# Nanobody side chains against a Planctomycetota acylphosphatase

The target is an acylphosphatase from Planctomycetota, a member of a family of small enzymes that hydrolyse acyl phosphates. The binder is a 113-residue nanobody.

Target sequence: MIRYTVHYIGRVQGVGFRYTCVNIAHRFHVAGYAQNLPDGSVKLVAEGEKSEVLTFIDTITERMSRNIDTEDRTTTEPTNEFGDPASPDTFTIRY

Starting nanobody: DVQLQASGGGSVQAGGSLRLSCVASQNISDINVMGWYRQVPGSQRERVALIALGRTFYAGSVEGRFTISRDNAKNSIYLQMNNLKPEDSAVYYCRAPHESNYWGQGTQVTVSS

Computed backbone of the complex, before any changes:
Amino acid sequence: MIRYTVHYIGRVQGVGFRYTCVNIAHRFHVAGYAQNLPDGSVKLVAEGEKSEVLTFIDTITERMSRNIDTEDRTTTEPTNEFGDPASPDTFTIRY
Amino acid sequence: DVQLQASGGGSVQAGGSLRLSCVASQNISDINVMGWYRQVPGSQRERVALIALGRTFYAGSVEGRFTISRDNAKNSIYLQMNNLKPEDSAVYYCRAPHESNYWGQGTQVTVSS
């Protein structure tokens, strides 16, 4: 279990980015959220097994590459606050 | 963390070519996202080329002129830059945003008219 925090900079708000993250998350055992920040960036937090989470965020990068100028990834210990990554609907949009 | 060291920059005339190299500190066979970025002083870094899950992507300003590639046996990523223009002058960085935000030192490319 690991937590990734990713900050996406680019044309990432108002383009369906967060909904794309949620749709991709259905293919993986990941829990967390995607959130628009006031500075125009998107923050993503994802918890799960390292290979699952890494493949999830790599898939976002591939799918949304034209919209992402840069992404900054960090890892920390999971808090388990989002529930079981294997349960449905544990990756959401945070407003 | 994957540490990446970029090299191969230099000075060229407009219309010329350069090949940038980026050597990783570890095996890159399992790293799915790797890219080349550039920065002019006072500006944000711009992504110019990306490999993601076996697909390649390019900024519009360099498409058709630049080619990203990888050689897993040499733990290396390359950027072949053809038909260089003065606006391509920048410090170039390679990056694999696998687990960290490390950018490393870049390599300077200077294109004169």

Numbering runs sequentially along each chain and follows no antibody scheme. The site spans a helix face (L54, D58, T59, T61, E62, S65), loop residue I68, the strand from D69 to T75, and Y4 on another strand. Initially, CDR1 and CDR2 cover the helix while CDR3 and part of the framework meet the strands.

All structures and binding changes here are computed predictions, not measurements. Each mutant is built on and compared with the reference, the best design so far, which at first is the starting nanobody.

## F57V

With F57V, predicted affinity falls sharply. In CDR2, F57 lies against E62 and S65 of the target helix, and the mutant cannot be placed with confidence. A short, branched valine probably fails to cover the surface that the ring does.

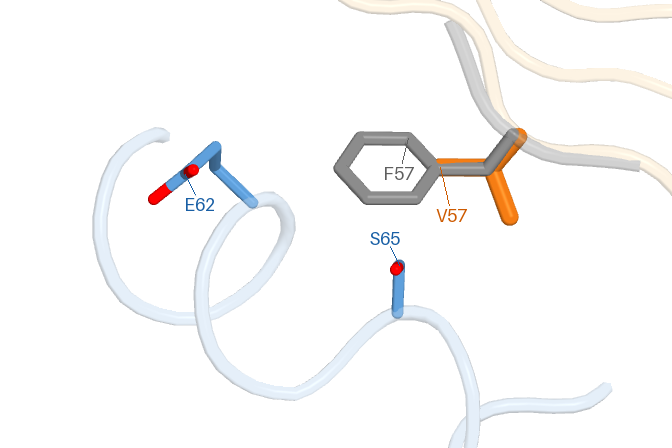
F57V laid onto the reference pose near target E62 and S65, with the old side chain gray, the new one orange and target residues blue. Throughout, dashed lines are the polar contacts of just the one model drawn; the description keeps to bonds found in a majority of the models.

## H98N

H98N is much less likely to bind, by the model. This CDR3 histidine rests on target L54 and makes a backbone hydrogen bond to target Y4. Asparagine could supply the same backbone, so the ring may matter, though no reliable pose emerges to check this.

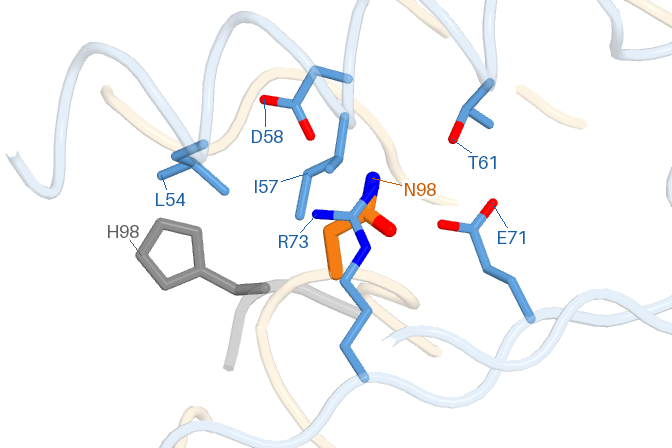
H98N laid onto the reference pose, with target L54, D58, T61 and R73.

## F57W/S100T

The F57W/S100T mutant ranks far worse. Tryptophan keeps the contact with target S65 but exchanges E62 for R66, while CDR3 position 100 only grazes target R73 as either serine or threonine. The shifted ring is the likelier cause, although the changes are not separated.

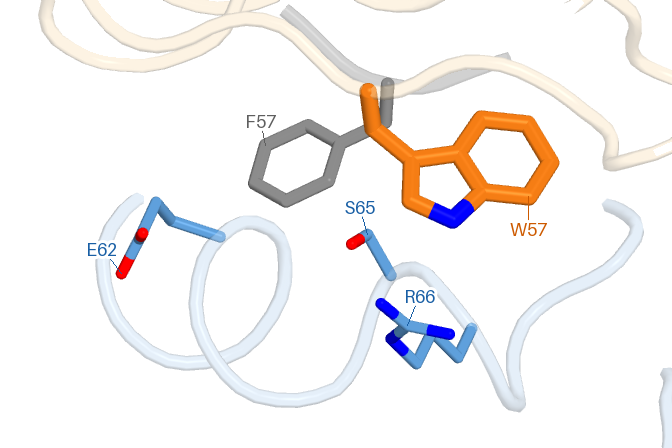
F57W beside target E62, S65 and R66.

## L53K/R95N

L53K/R95N is predicted to impair binding severely and leaves the pose uncertain. In the reference, CDR2's L53 sits against target D58, T59 and E62, while CDR3's R95 forms a salt bridge with D72 and a hydrogen bond to the E71 backbone. Both halves of the interface change at once, so either could be responsible.

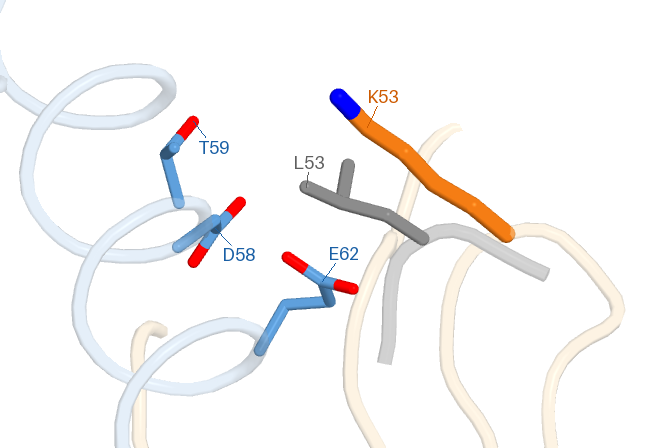
L53K laid onto the reference pose, with target D58, T59 and E62.

## N32R/L50F

The modelled interaction gets much weaker with N32R/L50F. CDR1's N32 hydrogen-bonds to target D58, and CDR2's L50 only brushes target T61 and S65. Both replacements are bulkier and may crowd the helix, but without a dependable pose that remains a guess.

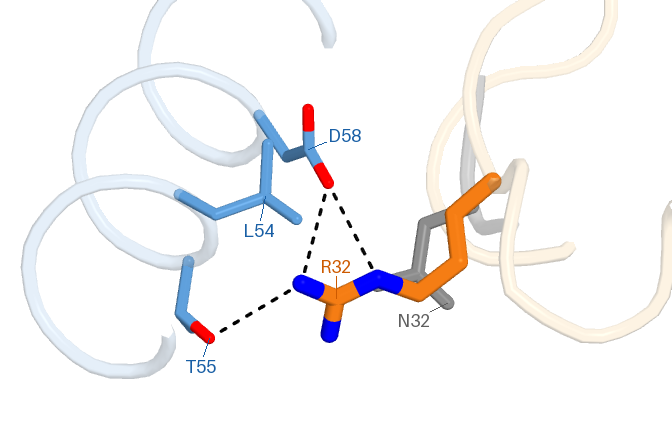
N32R near target L54, T55 and D58.

## H98G/S100V

H98G/S100V ranks worse. Glycine gives up the contacts with target L54 and Y4, valine remains marginal to target R73, and the nanobody's P97 loses its backbone hydrogen bond to R73. A looser CDR3 is plausible. Yet this pair fares less badly than H98N, so losing the ring cannot explain everything at position 98.

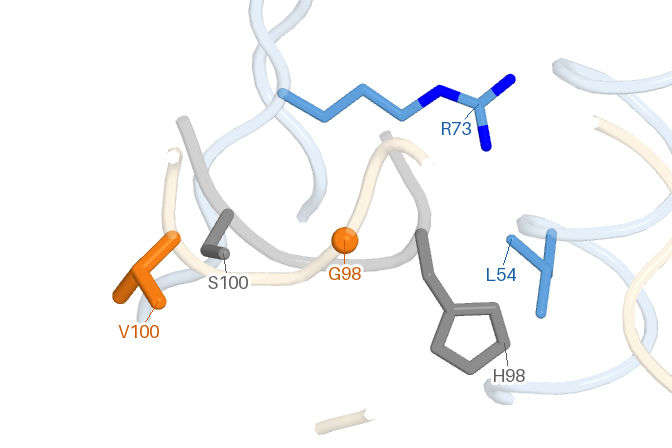
H98G and S100V with target L54 and R73.

## L53K/P97R

Predicted affinity drops steeply for L53K/P97R, and the nanobody adopts a different pose. K53 leaves leucine's helix patch for target T55. Position 97, where proline lay against target E71 and R73, now meets T61 and forms a salt bridge with E62. That new charge pair evidently does not compensate for the original arrangement.

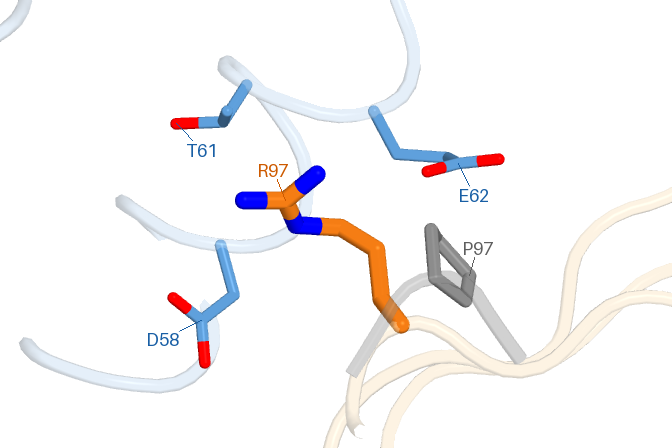
P97R with target D58, T61 and E62, the old binder laid onto the new pose.

## L53I

By the model, L53I is far less likely to bind, and it has no well-defined pose. Isoleucine matches leucine in size and hydrophobicity but branches closer to the backbone. The fit against target D58, T59 and E62 therefore seems to depend on shape, which could also contribute to both lysine results.

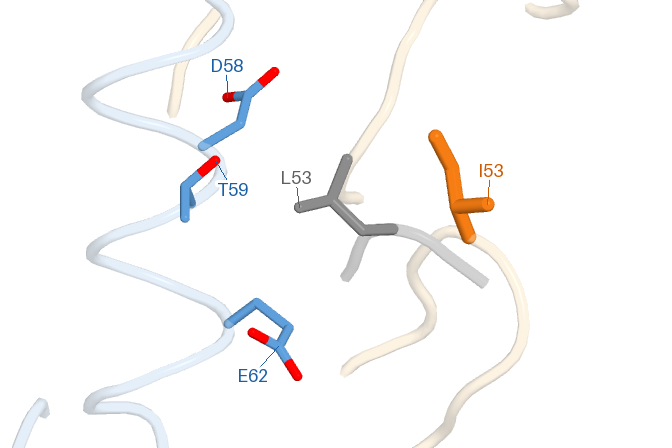
L53I laid onto the reference pose beside target D58, T59 and E62.

## P97A/E99D

P97A/E99D is predicted to improve binding and becomes the reference. Alanine still touches target R73 but loses proline's backbone hydrogen bond to it and the contact with E71. The shorter D99 gives up a salt bridge with target K50.

The gains appear elsewhere in CDR3. H98 now makes a backbone hydrogen bond to target R73, and N101 gains one to the E71 backbone while losing contact with D72. R95 switches its salt bridge from D72 to E71. The loop may settle better along the strand, though neither change can be credited alone.

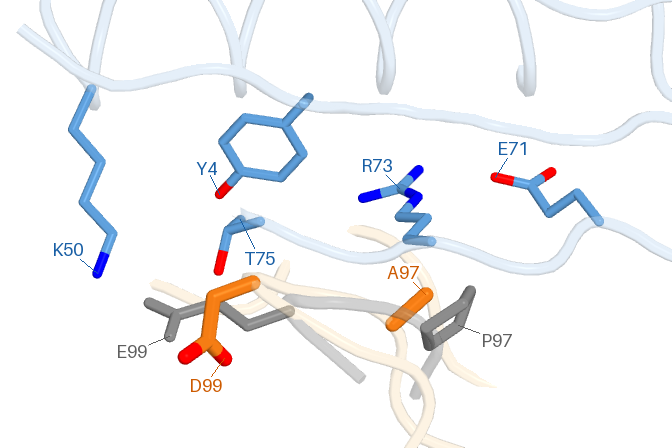
P97A and E99D with target Y4, K50, E71, R73 and T75.

## N32D/A97R

N32D/A97R ranks far below the new reference, with no trustworthy pose. Aspartate would put a negative charge where N32 hydrogen-bonds to target D58, and arginine a positive one where A97 touches target R73. Repulsion at either place could explain the result.

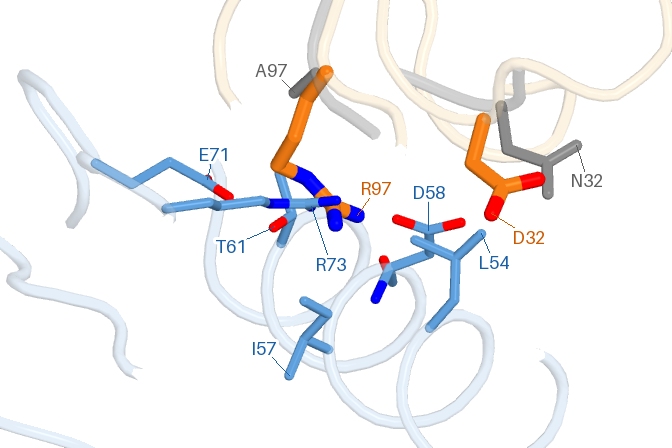
N32D and A97R laid onto the reference pose, with target L54, D58, E71 and R73.

## R95Y

With R95Y, the modelled interaction gets much stronger, and this mutant takes over as the reference. R95 pairs with target E71 but also lies close to the positively charged R73. Tyrosine removes both the attraction and the repulsion, and hardly contacts E71.

Elsewhere, framework Y37 gains a hydrogen bond to the target D69 backbone, CDR2's A52 reaches T61, and N101 returns to D72. Relieving the charge conflict may let the whole interface seat better. R95N also removed that charge, but it came with L53K, so we cannot tell whether neutrality is enough.

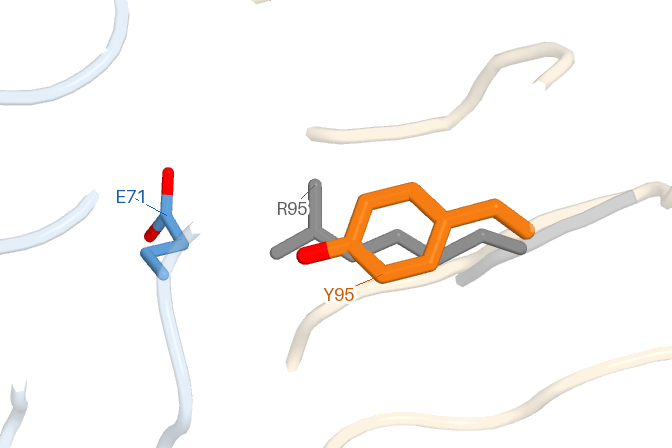
R95Y beside target E71.

## D99Y/S100W

Predicted affinity falls with D99Y/S100W. Both positions previously made only glancing contacts. Y99 now lies against target I2, Y4 and T75, W100 meets T74 and hydrogen-bonds to T75, and A97 gains a backbone hydrogen bond to R73. These added contacts do not explain the decline.

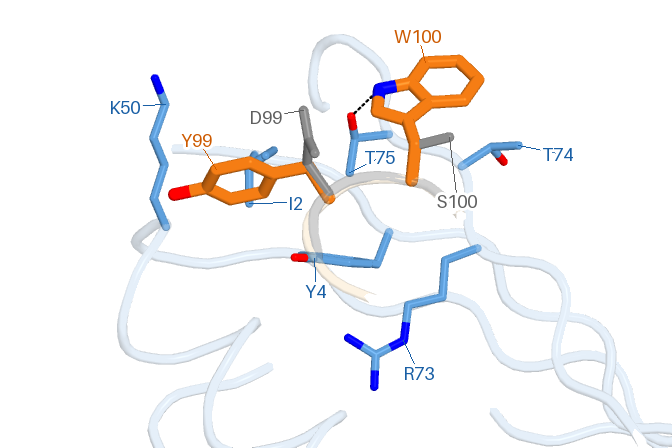
D99Y and S100W with target I2, Y4, R73, T74 and T75.

## N32H/R55K

N32H/R55K ranks about level with the reference, which stays. Histidine preserves the hydrogen bond to target D58, and in CDR2, lysine preserves arginine's packing and salt bridge with target E62. Each replacement appears able to do its predecessor's main job.

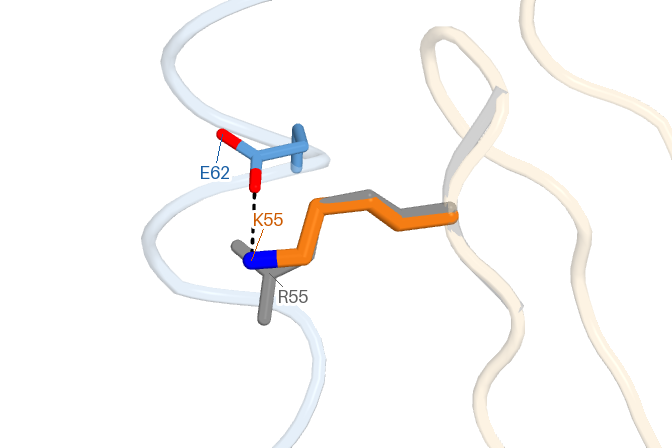
R55K beside target E62.

## A52P/F57S

The model makes A52P/F57S much less likely to bind. Proline retains alanine's contacts with target T61 and E62. Serine replaces the ring's packing on E62 and S65 with a hydrogen bond to S65, and framework R47 loses its own bond to that residue. Losing F57 fits the earlier results, although proline could also strain CDR2.

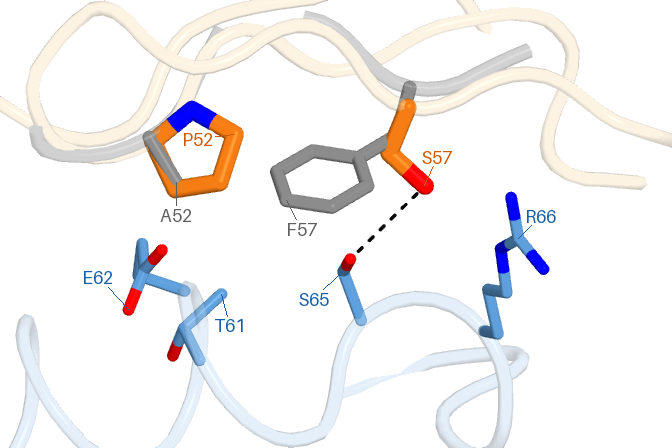
A52P and F57S with target T61, E62, S65 and R66.

## D99W/N101D

For D99W/N101D, predicted affinity falls heavily and the pose changes. W99 ends up against target R63, while D101 finds no stable partner. N101 had touched target D72 and hydrogen-bonded to the backbone of E71 and R73. Aspartate lacks the amide donor and brings negative charge to an acidic stretch, a plausible cause, though tryptophan may contribute.

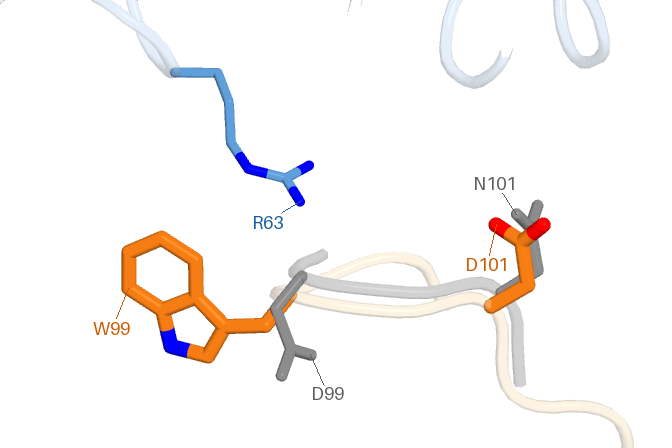
D99W near target R63, the old binder laid onto the new pose.

## V33I

V33I leaves predicted binding essentially unchanged and is not carried forward. Either side chain at this CDR1 position packs against target D58 and T61. The extra carbon seems to be accommodated without net benefit, and A52 loses its contact with T61.

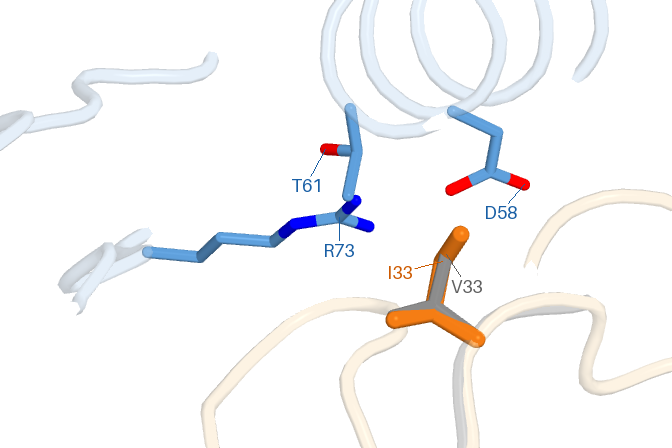
V33I with target D58, T61 and R73.

## D99S

The modelled interaction is about as strong with D99S, so the reference keeps its aspartate. Both residues only skim target Y4, R73, T74 and T75, suggesting that the negative charge contributes little here.

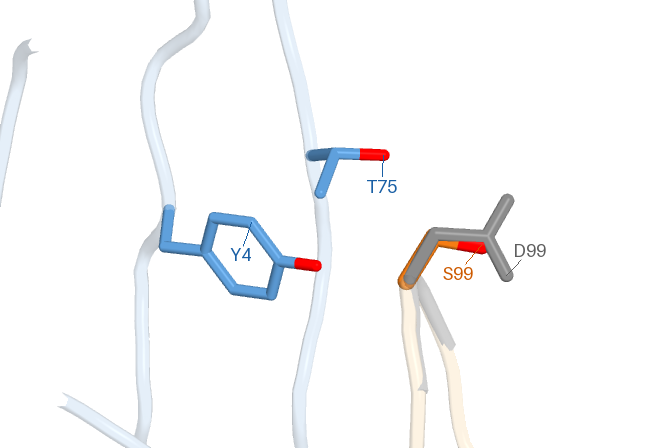
D99S near target Y4 and T75.

## R55T

R55T ranks much the same as the reference and does not replace it. Threonine still packs against target E62, with a hydrogen bond in place of the salt bridge. Together with the lysine mutant, this suggests that a polar partner for E62 is sufficient.

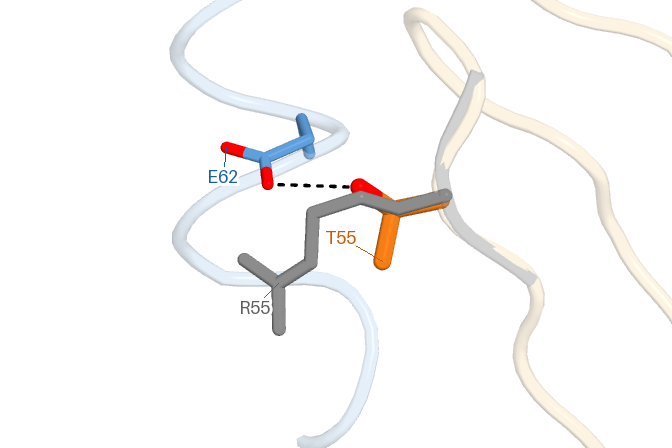
R55T beside target E62.

## The resulting nanobody

The best design overall is R95Y/P97A/E99D, with all its changes in CDR3. It ranks far better than the start, and its interface is predicted with confidence.

Final sequence: DVQLQASGGGSVQAGGSLRLSCVASQNISDINVMGWYRQVPGSQRERVALIALGRTFYAGSVEGRFTISRDNAKNSIYLQMNNLKPEDSAVYYCYAAHDSNYWGQGTQVTVSS

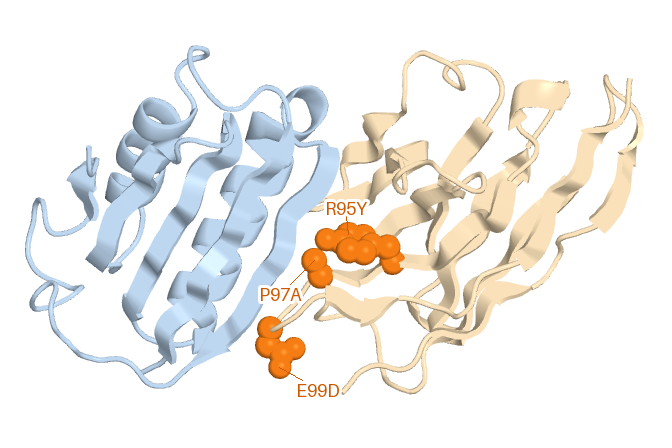
The whole final complex, with the target pale blue, the nanobody pale orange and side chains that differ from the start as orange spheres.

## What this target wants

Against the helix, the predictions favor closely fitting hydrophobic side chains: leucine at nanobody position 53 over target D58, T59 and E62, and phenylalanine at 57 over E62 and S65. Even similar substitutes fare poorly. Around them there is more latitude. Position 33 takes valine or isoleucine, 32 takes asparagine or histidine as a hydrogen-bond partner for D58, and 55 takes arginine, lysine or threonine facing E62.

Along the target strand, the predictions favor hydrogen bonds and largely uncharged CDR3 side chains. That means tyrosine at nanobody position 95, alanine at 97 (introduced together with D99), histidine at 98 reaching target L54 and R73, and asparagine at 101 bonding to the strand backbone. Framework Y37 holds the target D69 backbone, and R47 engages S65, I68 and E71, though neither is varied here. Position 99 is peripheral and does equally well as aspartate or serine.

The predictions argue against arginine at nanobody position 95, near target R73. On the weaker evidence of paired changes, they also disfavor arginine at 97, charge at 32, aspartate at 101 and large aromatics at 99 and 100. An added contact or salt bridge does not by itself make predicted binding stronger.